# Substitutions in a minibinder against BEN domain-containing protein 5-like

The target is BEN domain-containing protein 5-like, from Rhipicephalinae.

Target sequence: MAPHSGPSKDSLFVKDLLLGIWPKDQLKNRSLQGKRCPRFPDRPAKAPLTPWKVEVMRDCYRRRLQRQGIPETLMPAALKQLNHFVVEKLADLERLAKR

Starting binder: EEEIERELEKILEELEEIEKYSSGNSDDVSTVFSKAFELIKKLVESGPPSKEIIAIILEIMIVLKELFKKYNYYFSYRTKNVLQDIRDRFLSD

This is the structural model for those sequences.
């Protein structure tokens, strides 16, 4: 990750992509994989995002990376960054909803 | 269809060049938008596109939205409307 402050172009692209695939209220109380939070094991796991839509999102991000010239040897790490951006955005939406 | 997929990929390459070199003007962006809009309209009329084609369309529309926002053009609103229409018609649960 190159050192820089503020949202990256990739982070902003993923935010737009997420909202382009799901309406905002379908993102409330959702998680990427439906796994329980280890920090709060007593809380129920959130419903995962619809898997086939997640695959559309991954394909879109992969195509963008390929066009940017990302080497295939770095592609798996770059695709894991997508997961990070999605998790961050879902957490931001949860905070804005103020429970 | 693969012919439409190939044309959409060419449009995406044009948008990437405009974005990369900061060389686009309002006429260039508007021309690419018109090409993309006509292809998407034709595709919507012919039935549900494949998941691969939906992914290309989403990328095109997101890049267009950012380009229009950068240039503060009226088309940013139109691009947002197209994205919502695609989502509602082809990405609903």
């Amino acid at each position: 990750m190159a050192p820089h402050s503020g949202p990256s172009k990739d982070s902003l692209f993923v935010k737009d992509l997420l909202l382009g695939i799901w309406p905002k209220d379908q993102l409330k109380n959702r998680s990427l994989q439906g796994k329980r939070c280890p920090r709060f094991p007593d809380r129920p796991a959130k419903a995962p995002l619809t898997p086939w839509k997640v695959e559309v999102m991954r394909d879109c991000y992969r195509r963008r990376l390929q066009r940017q010239g990302i080497p295939e040897t770095l592609m798996p790490a770059a695709l894991k960054q997508l997961n990070h951006f999605v998790v961050e955005k879902l957490a931001d939406l949860e905070r804005l909803a103020k429970r | 269809e693969e012919e439409i997929e190939r044309e959409l990929e060419k449009i995406l390459e044009e948008l990437e060049e405009i974005e990369k070199y900061s060389s686009g003007n309002s006429d260039d962006v508007s021309t690419v938008f018109s090409k993309a809009f006509e292809l998407i309209k034709k595709l919507v009329e012919s039935g549900p596109p494949s998941k691969e084609i939906i992914a290309i369309i989403l990328e095109i529309m997101i890049v267009l939205k950012e380009l229009f926002k950068k240039y503060n053009y009226y088309f940013s609103y139109r691009t947002k409307n197209v994205l919502q229409d695609i989502r509602d018609r082809f990405l609903s649960d």

All structures and effects described here come from a structure prediction model, and none is measured.

## Helix 1, helix 4 and the chain ends

Round 1 changes binder leucine 12 to isoleucine and arginine 87 to isoleucine. Leu12 rests against target Arg67, while Arg87 lies along target Gly20 to Pro23 and hydrogen-bonds to the target Leu19 backbone. Predicted affinity is about the same, and the starting design remains the incumbent. Ile12 keeps its contact, but Ile87 only grazes Gly20. A new salt bridge from binder Glu19 to target Lys9 may offset the loss.

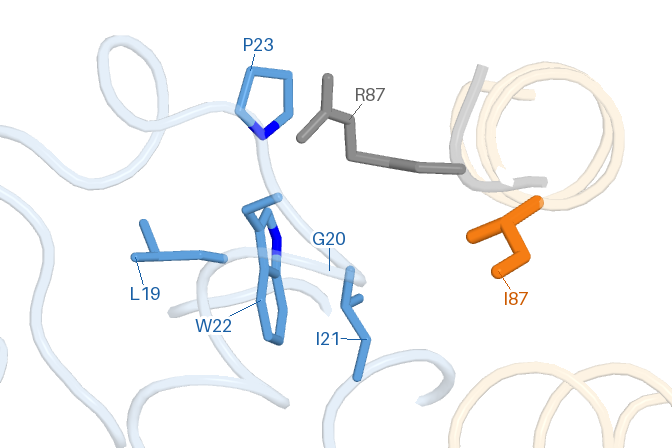
Arginine 87 to isoleucine beside target Leu19 to Pro23, with the old side chain gray, the new one orange and target residues blue. Here and below, any dashes link polar atoms that lie close in one sampled model; the text counts only contacts that most of the models share.

Round 2 changes glutamate 1 to serine and leucine 83 to isoleucine. Glu1 has no lasting contact, and Leu83 just reaches target Gly20. The pair is computed to be neutral and is dropped. Ser1 stays free, and the closer fit of Ile83 against Gly20 apparently adds little.

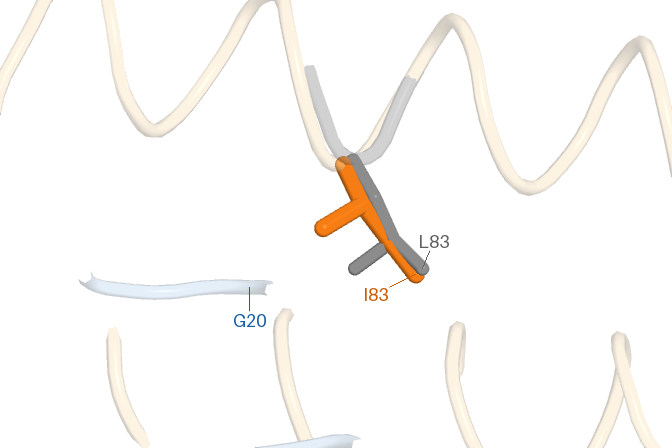
Leucine 83 to isoleucine beside target Gly20.

Round 3 changes arginine 87 to aspartate, replacing the side chain that spans target Leu19 to Pro23. Predicted affinity falls. The binder can no longer be placed reliably, perhaps because aspartate puts a negative charge against a largely nonpolar patch that arginine's long stem or isoleucine can tolerate.

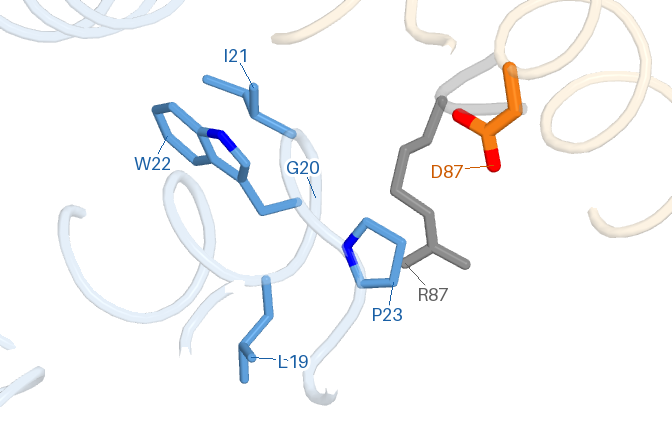
Arginine 87 to aspartate beside target Leu19 to Pro23.

Round 4 changes leucine 91 to serine and serine 92 to lysine. Leu91 sits against target Ile21 and Trp52, with a backbone hydrogen bond to target Lys53; Ser92 brushes the latter two. The variant is a poorer predicted binder. Its placement is uncertain, plausibly through lost hydrophobic packing, although either substitution could be responsible.

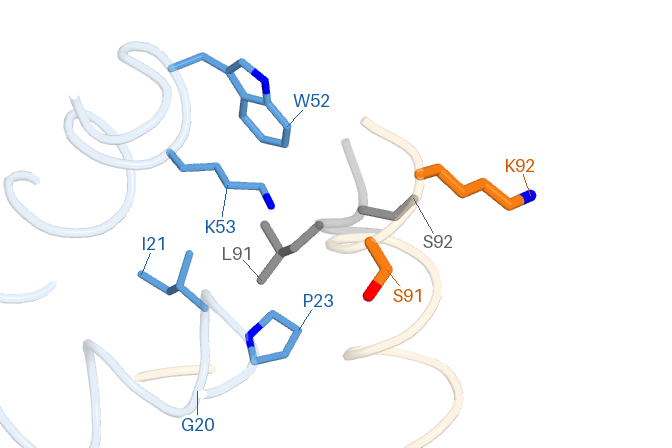
Leucine 91 to serine and serine 92 to lysine, overlaid on the earlier pose near target Ile21, Trp52 and Lys53.

## Helix 3 and the surroundings of target Arg63

Round 5 changes leucine 58 to alanine and glutamate 66 to aspartate. Leu58 contacts target Leu17 and Ile21, and Glu66 lies near the like-charged target Asp16. Together the substitutions are expected to hurt. No dependable complex emerges. Alanine may leave a hydrophobic gap, while aspartate retains the negative charge.

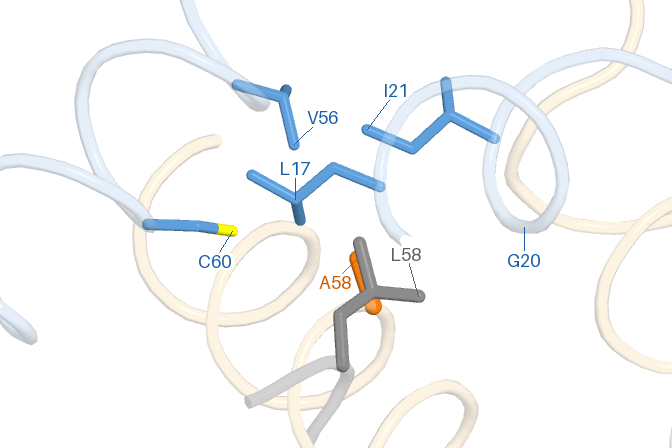
Leucine 58 to alanine near target Leu17, Ile21 and Cys60.

Round 6 changes glutamate 5 to glutamine, at a salt bridge with target Arg63. Predicted affinity holds roughly steady, and the incumbent stays. Gln5 only skims Arg63, suggesting that this bridge is dispensable.

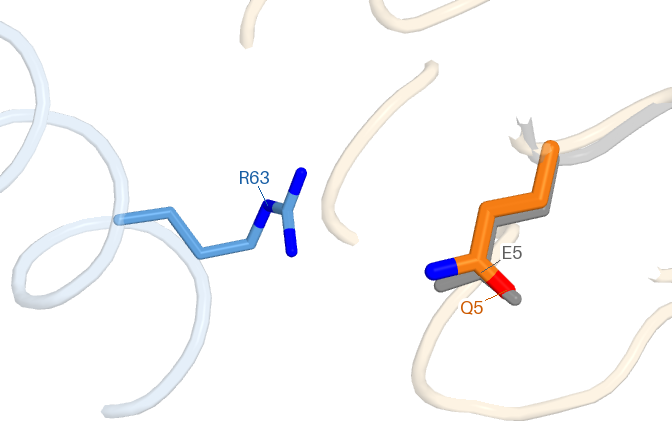
Glutamate 5 to glutamine beside target Arg63.

Round 7 changes leucine 58 to phenylalanine and isoleucine 62 to leucine. Between them, the original residues cover target Phe13, Asp16, Leu17 and Ile21. The pair is predicted to weaken binding. With no reliable arrangement to inspect, crowding by the larger ring and altered branching at position 62 both remain possible causes.

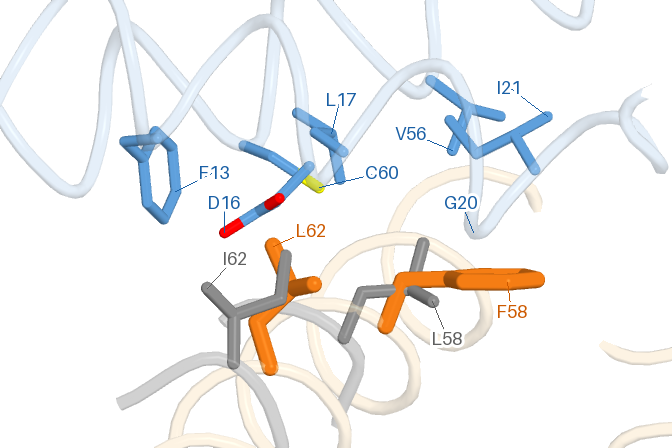
Leucine 58 to phenylalanine and isoleucine 62 to leucine near target Phe13, Asp16, Leu17 and Ile21.

Round 8 changes lysine 51 to tyrosine, where the lysine leans on target Trp52 and Val56. The computed effect is negligible, and the substitution is set aside. Tyr51 meets the same residues, so its ring probably just stands in for lysine's hydrocarbon stem.

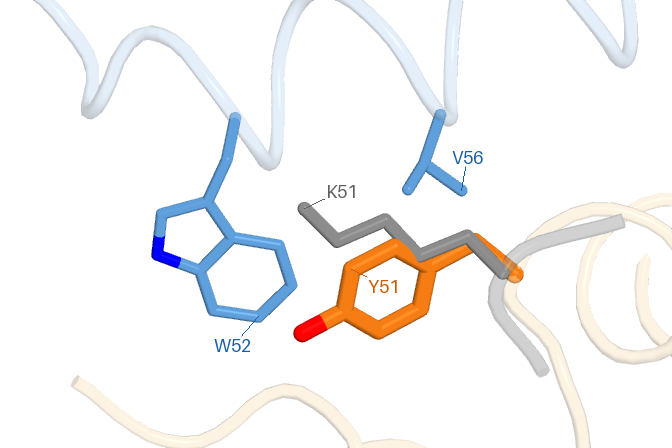
Lysine 51 to tyrosine beside target Trp52 and Val56.

Round 9 changes glutamate 52 to leucine, at a marginal contact with target Arg63. Predicted affinity rises, and the variant becomes the incumbent. Leu52 lies against Arg63, binder Glu59 gains a salt bridge to that arginine, and binder Leu58 reaches target Cys60, although some other helix 3 contacts lapse. Leucine may support the arginine's stem while leaving its charged tip to Glu59.

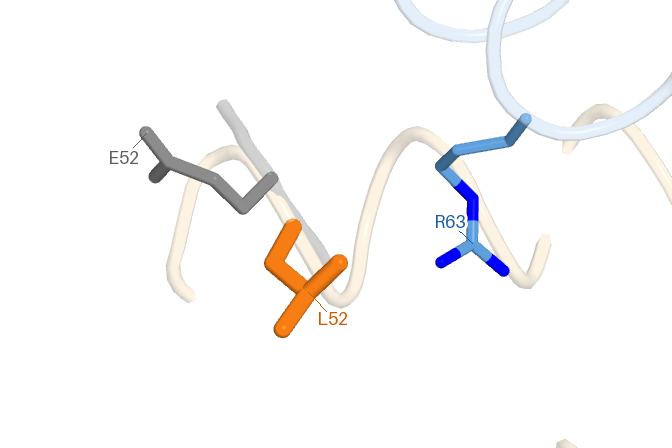
Glutamate 52 to leucine beside target Arg63.

## The C-terminal loop and the middle of helix 3

Round 10 changes glutamate 19 to alanine and leucine 91 to tyrosine. Glu19 has no consistent partner, whereas Leu91 nestles against target Ile21 and Trp52. The result is a much poorer predicted binder. It has no well-defined position on the target. Tyrosine may be too bulky here, but its effect is not isolated.

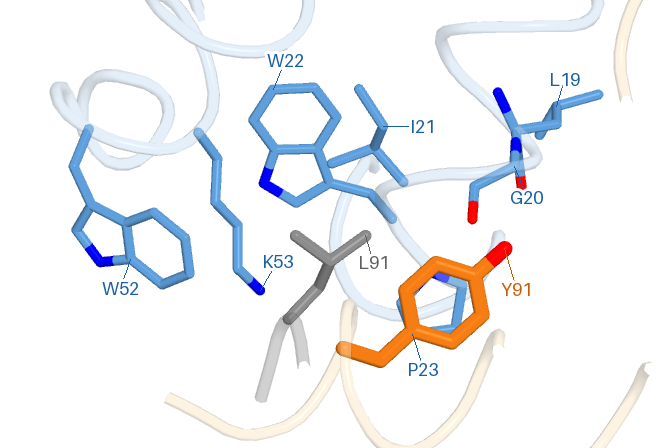
Leucine 91 to tyrosine, overlaid on the earlier pose near target Ile21, Trp52 and Lys53.

Round 11 changes leucine 58 to isoleucine and leucine 91 to proline. Both leucines touch target Ile21, with Leu58 also on target Leu17 and Cys60, and Leu91 on target Trp52 and Lys53. Predicted affinity falls sharply. The new contacts cannot be resolved. Proline may distort the backbone that bonds to Lys53, and isoleucine's branching may fit poorly.

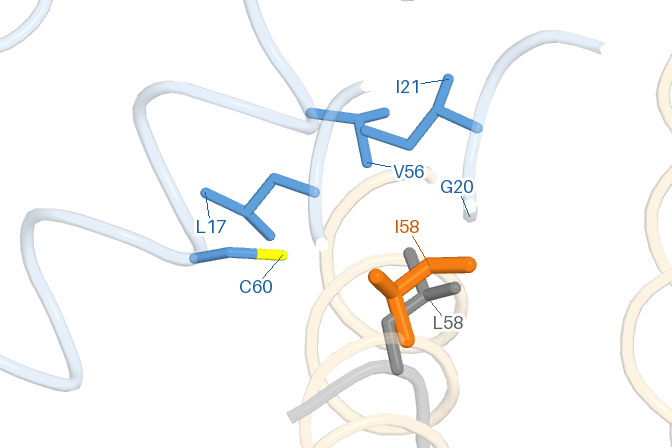
Leucine 58 to isoleucine near target Leu17, Ile21 and Cys60.

Round 12 changes glutamate 59 to glutamine. Glu59 touches target Cys60 and forms salt bridges with target Arg63 and Arg67. The substitution is computed to be strongly unfavorable. No convincing complex remains, and since glutamine is nearly the same size, the missing charge is the likely cause.

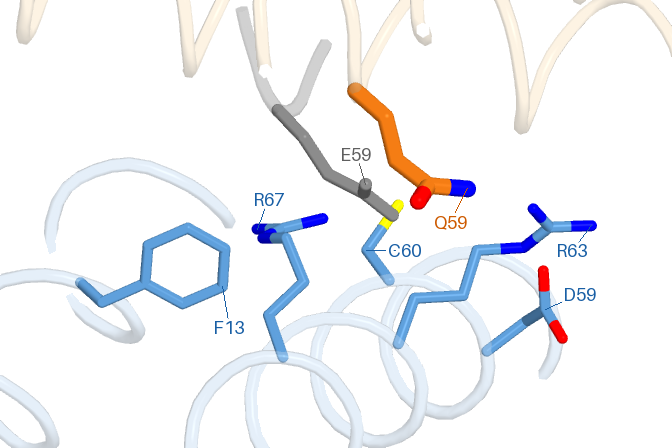
Glutamate 59 to glutamine near target Cys60, Arg63 and Arg67.

Round 13 changes isoleucine 62 to leucine and aspartate 93 to glutamine. Ile62 contacts target Phe13, Asp16 and Leu17, and Asp93 forms a salt bridge with target Lys53. The combination is expected to hurt. Leu62 keeps the same neighbors, while Gln93 trades the bridge for a backbone hydrogen bond. Either may matter, though both variants containing Leu62 fare worse.

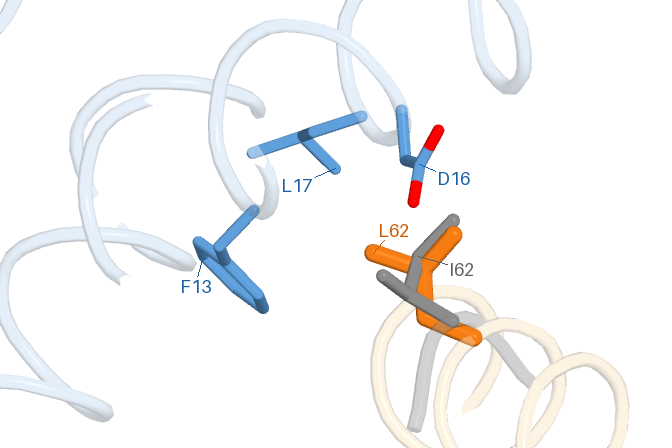
Isoleucine 62 to leucine beside target Phe13, Asp16 and Leu17.

## The flanks of helix 3 and the C-terminus

Round 14 changes lysine 51 to isoleucine. In this incumbent, Lys51 touches target Val56 and forms a salt bridge with target Asp59. The substitution is predicted to weaken binding greatly. The binder finds no clear placement, possibly because a short, branched hydrocarbon offers Asp59 no polar partner.

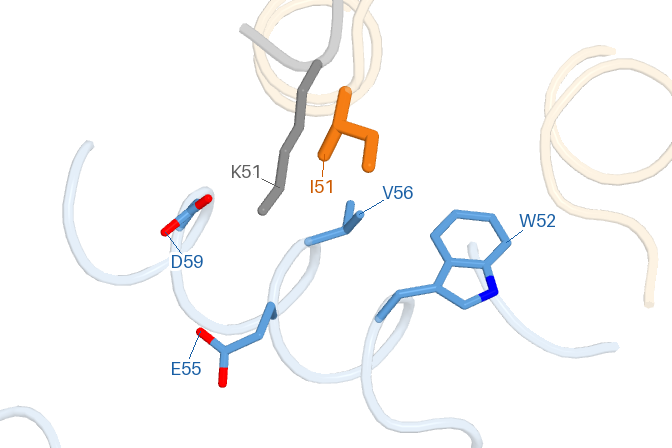
Lysine 51 to isoleucine near target Trp52, Val56 and Asp59.

Round 15 changes lysine 51 to tyrosine and glutamate 66 to methionine. Lys51 engages target Val56 and Asp59, and Glu66 still sits near target Asp16. This variant is a better predicted binder and becomes the incumbent. Tyr51 keeps both neighbors and hydrogen-bonds to Asp59, while Met66 settles on target Leu12 and Phe13. Binder Lys69 and Glu19 gain salt bridges to target Asp16 and Arg64, respectively. Tyrosine alone is neutral in round 8, which points to methionine replacing repulsion with packing, but that round uses a different incumbent.

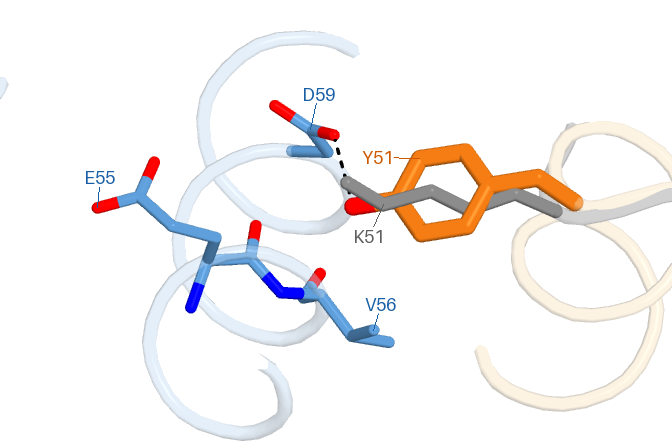
Lysine 51 to tyrosine near target Glu55, Val56 and Asp59.

Round 16 changes alanine 55 to valine and aspartate 93 to asparagine. Ala55 scarcely reaches target Cys60, and Asp93 pairs with target Lys53. The substitutions are computed to be favorable, and both are kept. Val55 fits against target Asp59 and Cys60, Asn93 makes a backbone hydrogen bond to target Trp52, and binder Ile56 regains target Arg63. Fuller packing may outweigh the lost salt bridge, though neither substitution is tested alone.

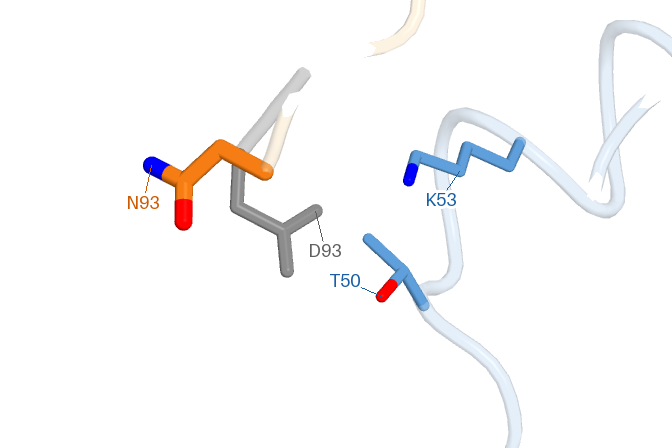
Aspartate 93 to asparagine near target Thr50 and Lys53.

## The whole interface

The best design comes from round 16 and is a far better predicted binder than the start. It carries Tyr51, Leu52, Val55, Met66 and Asn93.

Final binder: EEEIERELEKILEELEEIEKYSSGNSDDVSTVFSKAFELIKKLVESGPPSYLIIVIILEIMIVLKMLFKKYNYYFSYRTKNVLQDIRDRFLSN

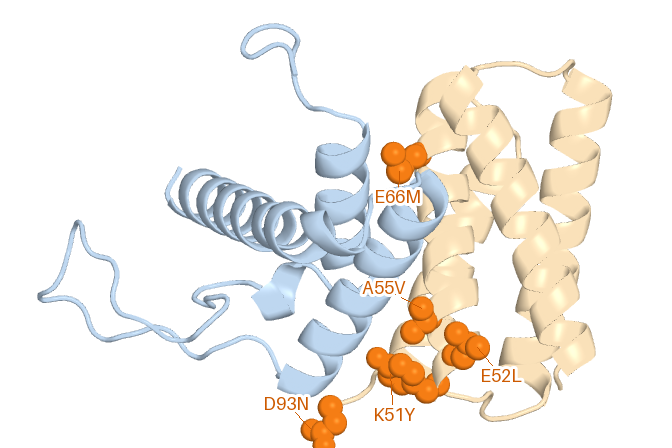
The final complex, with the target pale blue, the binder pale orange and side chains that differ from the start as orange spheres.

The predictions favor a negative charge at binder position 59, facing target Arg63 and Arg67, within a largely hydrophobic face of helix 3. That face includes Leu52, Val55, Leu58, Ile62 and Met66, with Lys65 and Lys69 alongside to pair with target Asp16. Binder position 51 suits a long side chain with a polar tip, such as tyrosine or lysine. Beyond this helix, binder Arg87 covers target Gly20 to Pro23, and binder Leu91 fits against target Ile21 and Trp52.

The predictions argue against neutralizing binder Glu59, or placing isoleucine at 51 or aspartate at 87. They also favor leaving binder Leu58, Ile62 and Leu91 intact and avoiding an acid at 66, although that evidence comes only from paired substitutions.